# Antibody mutations against a Clostridium head-tail connector protein

A lone histidine sits among leucines and lysines on a mostly helical face of the target, a head-tail connector protein from Clostridium. The binder is an antibody Fv. All structures and outcomes here are computed, so experiments might tell a different story.

Target: MTNYFRELTLNEAKKHLRVYHDEDDELIKMYINISQSLMDGLVGTNYYYNSKDVEMSKLLQLMYVADMYENSNSFVTSDTQKNKMAINILHLLSLSKPQE

Starting design: VH: DVQLQESGPSLVKPSQTLSLTCSVTGDSITGGIWSWIRKFPGNRLEYMGYVFYNGQAEYNPSLKSRISITRDTSKNQYYLDLNSVTTEDTATYYCANFGLDYWGQGTLVTVSA VL: DIVLTQSPATLSVTPGNSVSLSCRASQSISYSLHWYQQKSHESPRLLIKAASTRMSGIPSRFSGSGSGTDFTLSINSVETEDFGMYFCQQGWSTPFTFGGGTKLEIK

The predicted pose of the binder on its target:
């Protein structure tokens, strides 16, 4: 099975957040790591083996990072958990199967 | 492999609270999203709600003030409480994961005087 | 809530013949439509996810198609074990909703 996993990059996160300075880089990196662990715990890691689902997971991850950054707390995810698009992506990732 | 099993009373009187337990094996409930669904006589299915690993729950608005979904991570169980039941709540109740690809066997709950 | 309308309510078929089951959504749900089979005294079984992707272990005679609002489950050469209830379910928006079901029965 091919592993298509890729990390969300700091530059992707900063672009999404519209952050153009470097003062929060280490904080944003922490949110990237936390959001990755959160998604993997919620839906498992089968999606790593489906290239389209990996890319879809990055959209969800950006939502989590934005939620954490906006609230200045690493564990505030409530806006994402109520977001219609986020819930749809969570459901699809939960059903992910390796592509072949 | 994840396995889910419903347990609780099969008969509940009107106005009482229906309380069910889902026992999960093969996975930790601290790492997921867990659902309750019911099937009425006549084959109508209703998604009741779900609970996240951190205890945050979301409910079908049709049930909003009557429903509570909670969890106990030390027992690897999650729970359904449905208050103020009527005969219209008679259904087979299922627990399931969020993807709805793993279901318990279901438990029939009858609400009658 | 997104309403899913399944038709027909009952479908009588002789084994060996092919059938199509319809599910229509009250608004676009993209491809977020899933098909379940439920036989008597069993839990629902996921057959097709995301409109067209067959789950592991599901026979190739089952296929799904559609997007947006109109979806079809097709069973090519129905076998006796295929009789039972079929439900569609949308995962586009909470609360998730199910169609009213199609009963597939022997003619």
């Amino acid at each position: 099975m091919t592993n298509y996993f890729r990390e969300l990059t700091l530059n992707e996160a900063k672009k999404h957040l519209r952050v153009y300075h470097d003062e929060d880089d280490e904080l944003i990196k922490m949110y990237i790591n936390i959001s990755q662990s959160l998604m993997d715990g919620l839906v498992g890691t089968n999606y790593y083996y489906n290239s389209k689902d990996v890319e879809m997971s990055k959209l969800l991850q950006l939502m989590y990072v934005a939620d954490m950054y906006e609230n200045s707390n690493s564990f505030v995810t409530s806006d994402t958990q109520k977001n219609k698009m986020a819930i749809n992506i969570l459901h699809l990732l939960s059903l992910s199967k390796p592509q072949e | 492999d994840v396995q889910l099993q419903e347990s609780g009373p099969s008969l509940v009187k009107p106005s009482q609270t229906l309380s069910l337990t889902c026992s999960v094996t093969g996975d930790s409930i601290t790492g997921g999203i867990w659902s309750w669904i019911r099937k009425f006589p006549g084959n109508r299915l209703e998604y009741m709600g779900y609970v996240f690993y951190n205890g945050q729950a979301e409910y079908n608005p049709s049930l909003k003030s009557r429903i509570s979904i909670t969890r106990d991570t030390s027992k690897n169980q999650y729970y359904l409480d449905l208050n103020s039941v009527t005969t219209e709540d008679t259904a087979t109740y299922y627990c399931a994961n969020f993807g709805l690809d793993y279901w318990g066997q279901g438990t029939l709950v009858t609400v009658s005087a | 809530d997104i309403v899913l309308t399944q038709s027909p309510a009952t479908l009588s078929v002789t084994p060996g013949n092919s059938v199509s089951l319809s599910c229509r959504a009250s608004q676009s749900i993209s491809y977020s439509l899933h098909w379940y089979q439920q036989k008597s005294h069993e839990s629902p079984r996921l057959l097709i996810k995301a409109a067209s992707t067959r789950m592991s272990g599901i026979p190739s005679r089952f296929s799904g198609s559609g997007s947006g609002t109109d979806f079809t489950l097709s069973i090519n050469s129905v076998e006796t074990e295929d009789f039972g209830m079929y439900f569609c379910q949308q995962g586009w928006s909470t609360p998730f909703t199910f169609g009213g079901g199609t009963k597939l029965e022997i003619k």

HC and LC mark the antibody's heavy and light chains, each numbered sequentially. Residues without a prefix belong to the target. The starting design, which the model cannot place with confidence, is the first running best.

## Trial 1: HC E58Y, HC D101Q

What happens when two acids without established contacts lose their charge, through HC E58Y in CDR-H2 and HC D101Q in CDR-H3?

The variant is predicted to bind worse. Its placement remains uncertain, so no contact explains the decline.

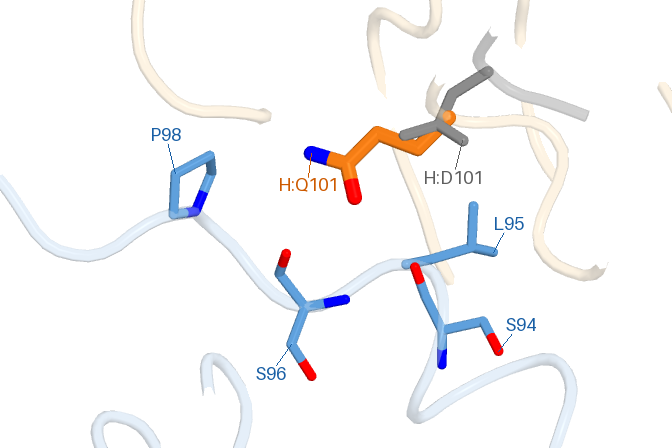
HC D101Q near target S94, L95, S96 and P98, with the old side chain gray, the new one orange and the target's residues blue. Dashes in these pictures mark polar contacts in a single prediction; the description keeps to bonds found in a majority of the models.

## Trial 2: HC G99N, LC Y31W

Neither old residue has a known partner. How does the design fare with an amide from HC G99N and a larger CDR-L1 ring from LC Y31W?

It underperforms in silico. Again there is no reliable pose from which to read a cause.

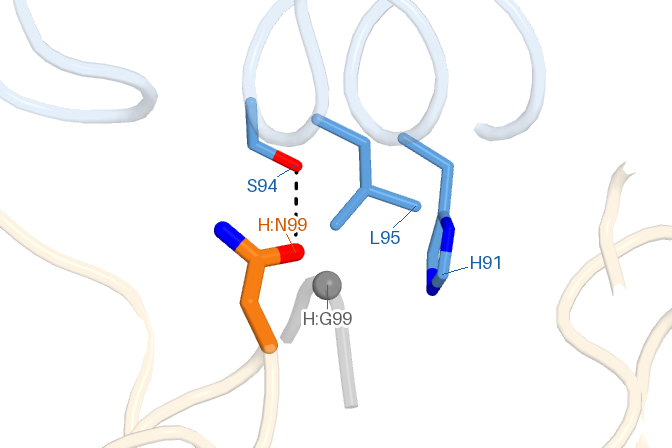
HC G99N beside target H91, S94 and L95.

## Trial 3: HC G99P, LC G91Y

HC G99P stiffens CDR-H3, and LC G91Y adds a ring to CDR-L3. What comes of replacing these glycines, whose contacts are unknown?

The pair is predicted to be damaging. The binding mode stays unresolved, and the starting design remains the running best.

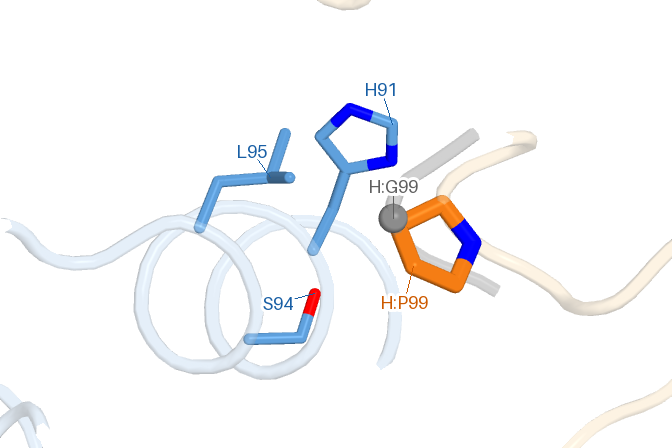
HC G99P with target H91, S94 and L95.

## Trial 4: HC G31R, HC F52L, HC Q56M, HC G99A

What follows when HC G31R, HC F52L, HC Q56M and HC G99A alter all three heavy-chain loops, at positions with no defined contacts?

Predicted binding is far better, and all four mutations enter the running best. A credible pose emerges: HC A99 hydrogen-bonds through its backbone to H91 and lies against S94 and L95, while HC L52 meets L42. HC R31 only grazes G41, and HC M56 finds no lasting partner. A methyl group and a leucine plausibly suit these leucine-rich patches, though no mutation can be credited alone.

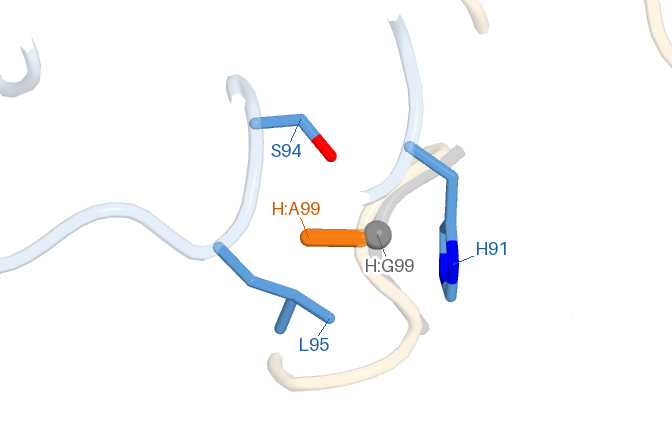
HC G99A next to target H91, S94 and L95.

## Trial 5: HC F98I, LC S32M

HC F98 rests on I87, L90 and H91, and LC S32 hydrogen-bonds to N88. What do HC F98I and LC S32M do?

They are predicted to be very damaging, and the pose becomes uncertain. Isoleucine probably cannot cover the surface the ring does, while methionine lacks serine's hydroxyl.

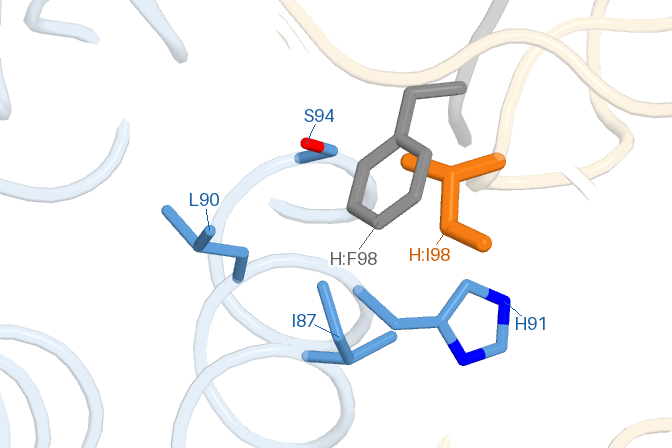
HC F98I among target I87, L90, H91 and S94.

## Trial 6: HC F98M, LC A50M, LC R54K, LC S56G

HC F98M replaces the same ring. In CDR-L2, LC A50M and LC S56G alter light contacts with L92 and K97, respectively, and LC R54K changes a residue whose backbone bonds to K97. How does this set compare?

It underperforms badly in silico, with no dependable placement. Losing the aromatic ring is again a suspect, although the three light-chain mutations could contribute.

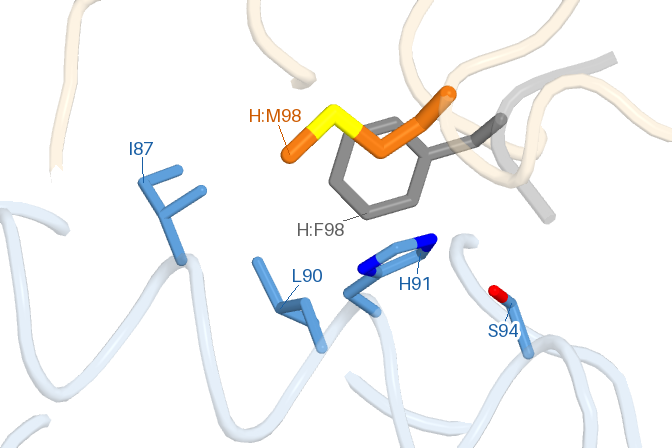
HC F98M facing target I87, L90, H91 and S94.

## Trial 7: HC A99T, LC H34W

HC A99 and LC H34 both touch H91. What is the effect of enlarging them with HC A99T and LC H34W?

The model expects far worse binding and no longer settles on a pose. Space around H91 may be too tight for a branched threonine or a bulky indole.

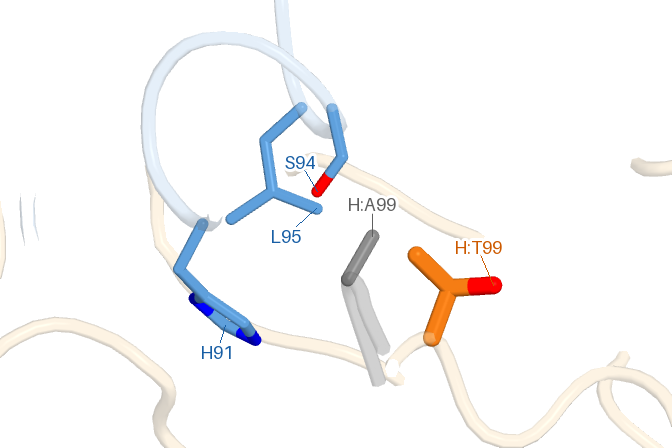
HC A99T alongside target H91, S94 and L95.

## Trial 8: LC S32N, LC F96I

LC S32N lengthens the hydrogen-bond partner of N88, and LC F96I swaps out a ring lying on I87 and H91. Where does that leave the design?

It falls far below the running best in silico, without a trustworthy pose. Asparagine may have the wrong reach despite being polar, and isoleucine may leave H91 poorly covered.

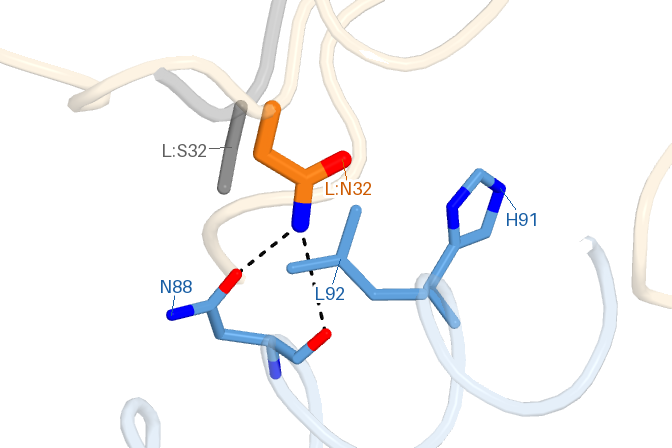
LC S32N near target N88, H91 and L92.

## Trial 9: HC D101Q, LC G91A

HC D101 touches L95, and the backbone of LC G91 bonds to N88. How do HC D101Q and LC G91A play out?

These modest changes are predicted to be highly damaging, and confidence in the pose disappears. Even a methyl group might crowd the glycine's position, or the aspartate might help shape CDR-H3.

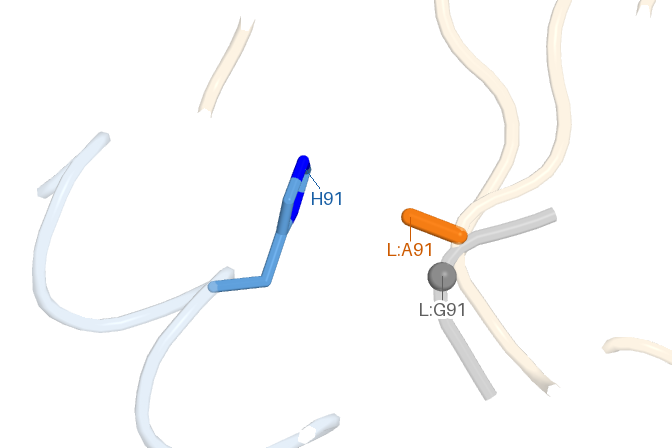
LC G91A beside target H91.

## Trial 10: HC I33V, LC T94F

HC I33V shortens a side chain resting on L42, while LC T94F enlarges one resting on I87. What does the exchange bring?

The variant is predicted to bind much worse and cannot be placed reliably. Valine may fall short of L42, or a rigid ring may fit poorly beside I87.

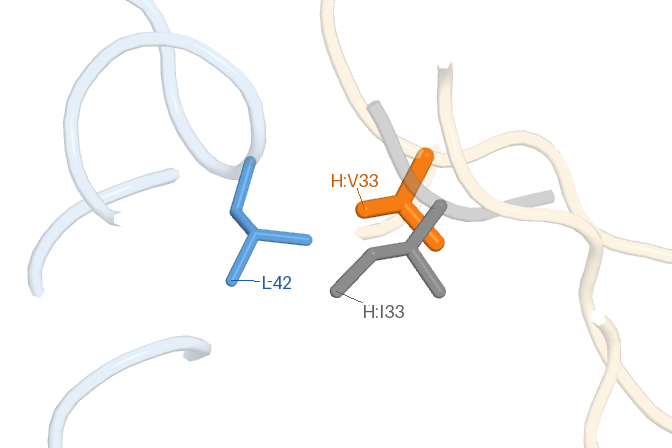
HC I33V and target L42.

## Trial 11: HC Y53L, LC R54Y

HC Y53 spans L38 and L42, and LC R54 has its backbone bond to K97. What results from HC Y53L and LC R54Y?

The pair underperforms heavily in silico, though a pose survives. HC L53 touches G41 and L42 but misses L38. LC Y54 merely brushes K97, which LC M55 now contacts. The shorter reach and the lost hydrogen bond probably outweigh these new contacts.

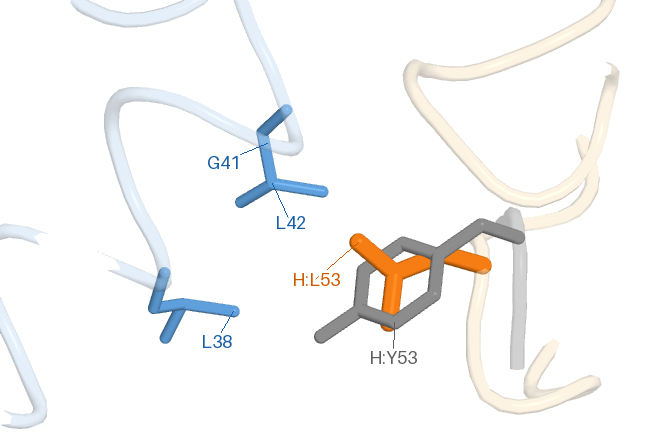
HC Y53L with target L38, G41 and L42.

## Trial 12: HC N54D, HC E58Y

Neither HC N54 nor HC E58 holds a consistent contact. What do HC N54D and HC E58Y change in CDR-H2?

The design outperforms the running best in silico, and both mutations are kept. HC D54 still has no stable partner, but HC Y58 lies against K82, probably using the lysine's hydrocarbon stem as a surface. HC E58Y also appears in the unsuccessful trial 1, so its value may depend on the surrounding mutations.

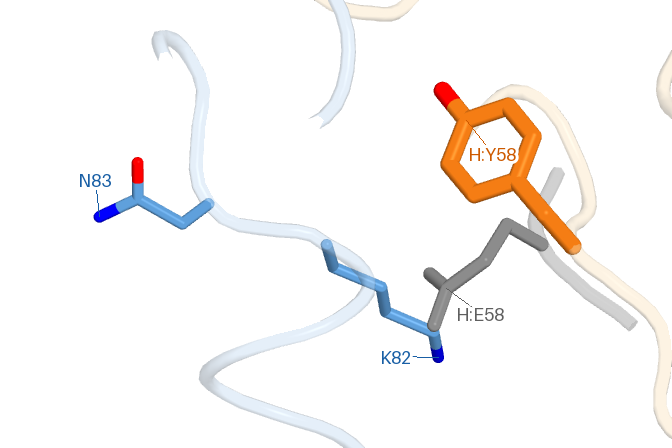
HC E58Y near target K82 and N83.

## Trial 13: HC G32F, HC F98L, LC G91S, LC W92T

HC G32 bonds backbone to backbone with G41, and HC F98 covers L90 and H91. LC G91 and LC W92 both engage N88. What happens with HC G32F, HC F98L, LC G91S and LC W92T?

Predicted binding is far worse, and the pose is unresolved. Filling two glycine positions while removing two aromatics could create both clashes and gaps.

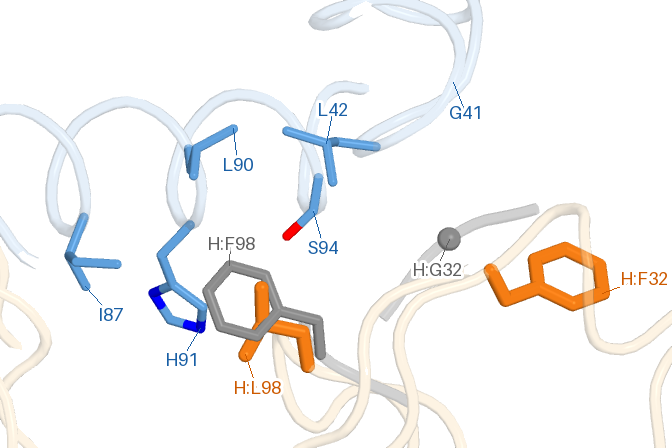
HC F98L and HC G32F, overlaid on the earlier design's pose, with target G41, L42, I87, L90, H91 and S94.

## Trial 14: LC Y31H, LC G91A, LC S93L, LC T94V

LC Y31H, LC G91A, LC S93L and LC T94V replace residues contacting L92, N88, K84 and I87, respectively. How does the design respond?

The combination is predicted to be severely damaging. LC H31 loses L92, LC A91 touches H91 instead of bonding to N88, LC L93 keeps K84, and LC V94 scarcely reaches I87. Thinner hydrophobic coverage is a likely cause.

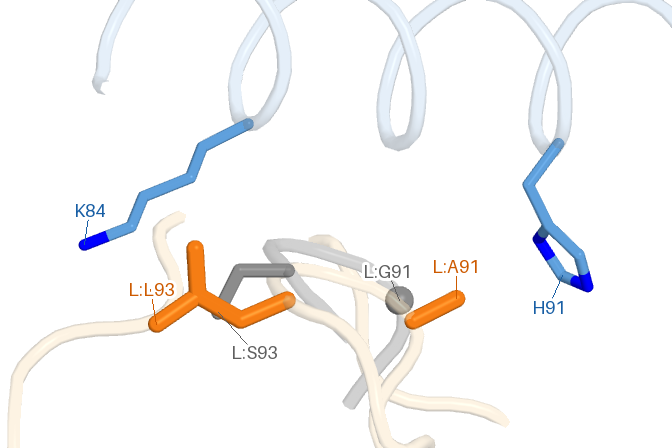
LC G91A and LC S93L with target K84 and H91.

## Trial 15: HC Y50A, HC L52I

HC Y50 only skims I87, and HC L52 sits on L42. What is the result of HC Y50A with HC L52I?

Much worse binding is predicted, with no convincing pose. The slight contact of HC Y50 explains little, but its ring may support neighboring loops, or isoleucine's branching may suit L42 poorly.

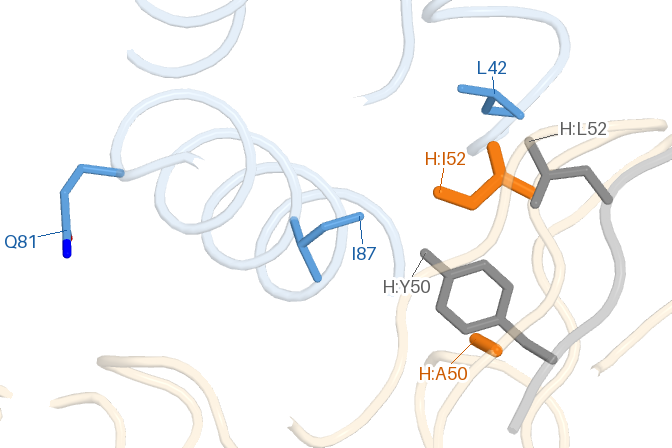
HC L52I and HC Y50A near target L42, Q81 and I87.

## Trial 16: LC W92Y, LC T94L

LC W92 leans on N88, and LC T94 on I87. How does CDR-L3 fare with LC W92Y and LC T94L?

The pair is predicted to be highly advantageous and joins the running best. LC Y92 now covers K84 as well as N88, and LC L94 bridges K82 and I87. Elsewhere, HC L52 gains Q81, the HC A57 backbone bonds to K82, and LC K49 reaches K97, although LC G91 loses its bond to N88. Leucine may offer more reach than threonine or valine without phenylalanine's bulk, but the two mutations share the credit.

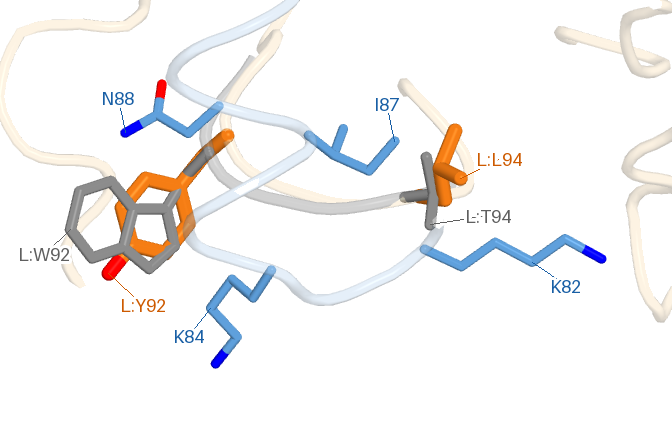
LC W92Y and LC T94L with target K82, K84, I87 and N88.

## Trial 17: LC H34E, LC L94V

LC H34 both hydrogen-bonds to H91 and presses against it, while LC L94 spans K82 and I87. What do LC H34E and LC L94V yield?

The variant underperforms sharply in silico and has no secure placement. Glutamate may bury a charge while giving up ring contact, and valine is probably too short to bridge both partners.

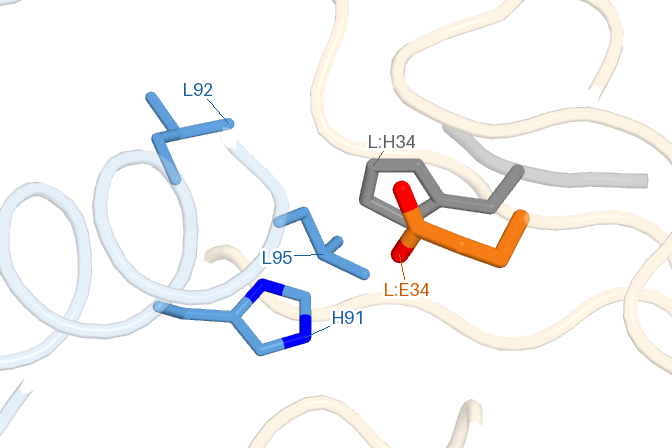
LC H34E beside target H91, L92 and L95.

## Trial 18: HC G32S, HC Y53K, HC Y58I, LC S93N

HC G32S alters the partner of G41, and HC Y53K the ring over L38 and L42. HC Y58I and LC S93N change the residues against K82 and K84, respectively. What is their combined effect?

They are predicted to bind far worse, and the pose is lost. A charge beside two leucines and a side chain crowding G41 are plausible causes, neither tested alone.

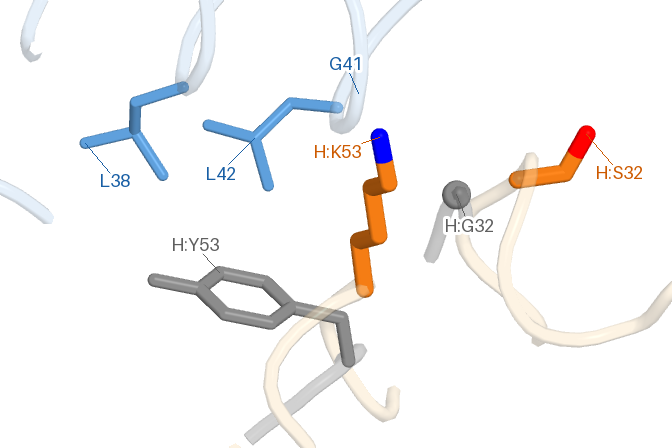
HC Y53K and HC G32S with target L38, G41 and L42.

## The final design

The best design comes from trial 16. It carries HC G31R, HC F52L, HC N54D, HC Q56M, HC E58Y, HC G99A, LC W92Y and LC T94L. Its modelled interface is confident, and it is predicted to bind far better than the start.

Final design: VH: DVQLQESGPSLVKPSQTLSLTCSVTGDSITRGIWSWIRKFPGNRLEYMGYVLYDGMAYYNPSLKSRISITRDTSKNQYYLDLNSVTTEDTATYYCANFALDYWGQGTLVTVSA VL: DIVLTQSPATLSVTPGNSVSLSCRASQSISYSLHWYQQKSHESPRLLIKAASTRMSGIPSRFSGSGSGTDFTLSINSVETEDFGMYFCQQGYSLPFTFGGGTKLEIK

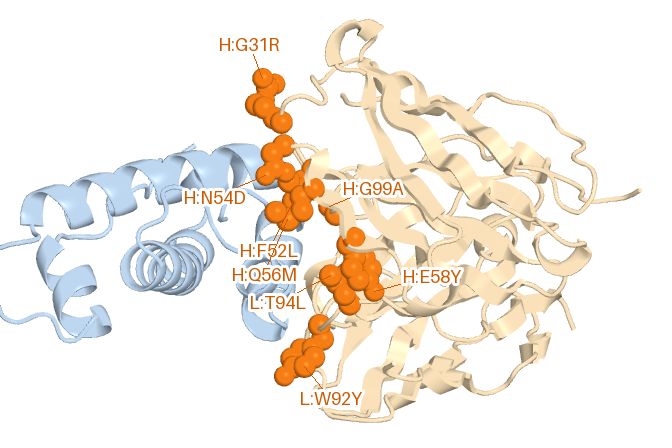
The whole final complex, with the target pale blue, the binder pale orange and side chains that differ from the start as orange spheres.

## What this target wants

The predictions favor enclosing H91 with the rings of HC F98, LC F96 and LC H34, plus a small HC A99 whose backbone supplies a hydrogen bond. Nearby, they favor a short hydroxyl at LC S32 for N88, an aromatic LC Y31 for L92, and HC D101 and LC K49 against L95.

At the L38 and L42 patch, the preferred residues are hydrophobic HC I33 and HC L52 and aromatic HC Y53, with HC G32 allowing a close backbone approach to G41. The stretch from K82 to N88 appears to suit broad, uncharged side chains: HC Y58, LC Y92 and LC L94.

Every trial mutates several positions, so individual preferences remain inferences. Taken together, the predictions argue against replacing the rings around H91, enlarging HC G32, HC A99 or LC G91, shortening hydrophobic contacts, and putting a charge against the leucine patch.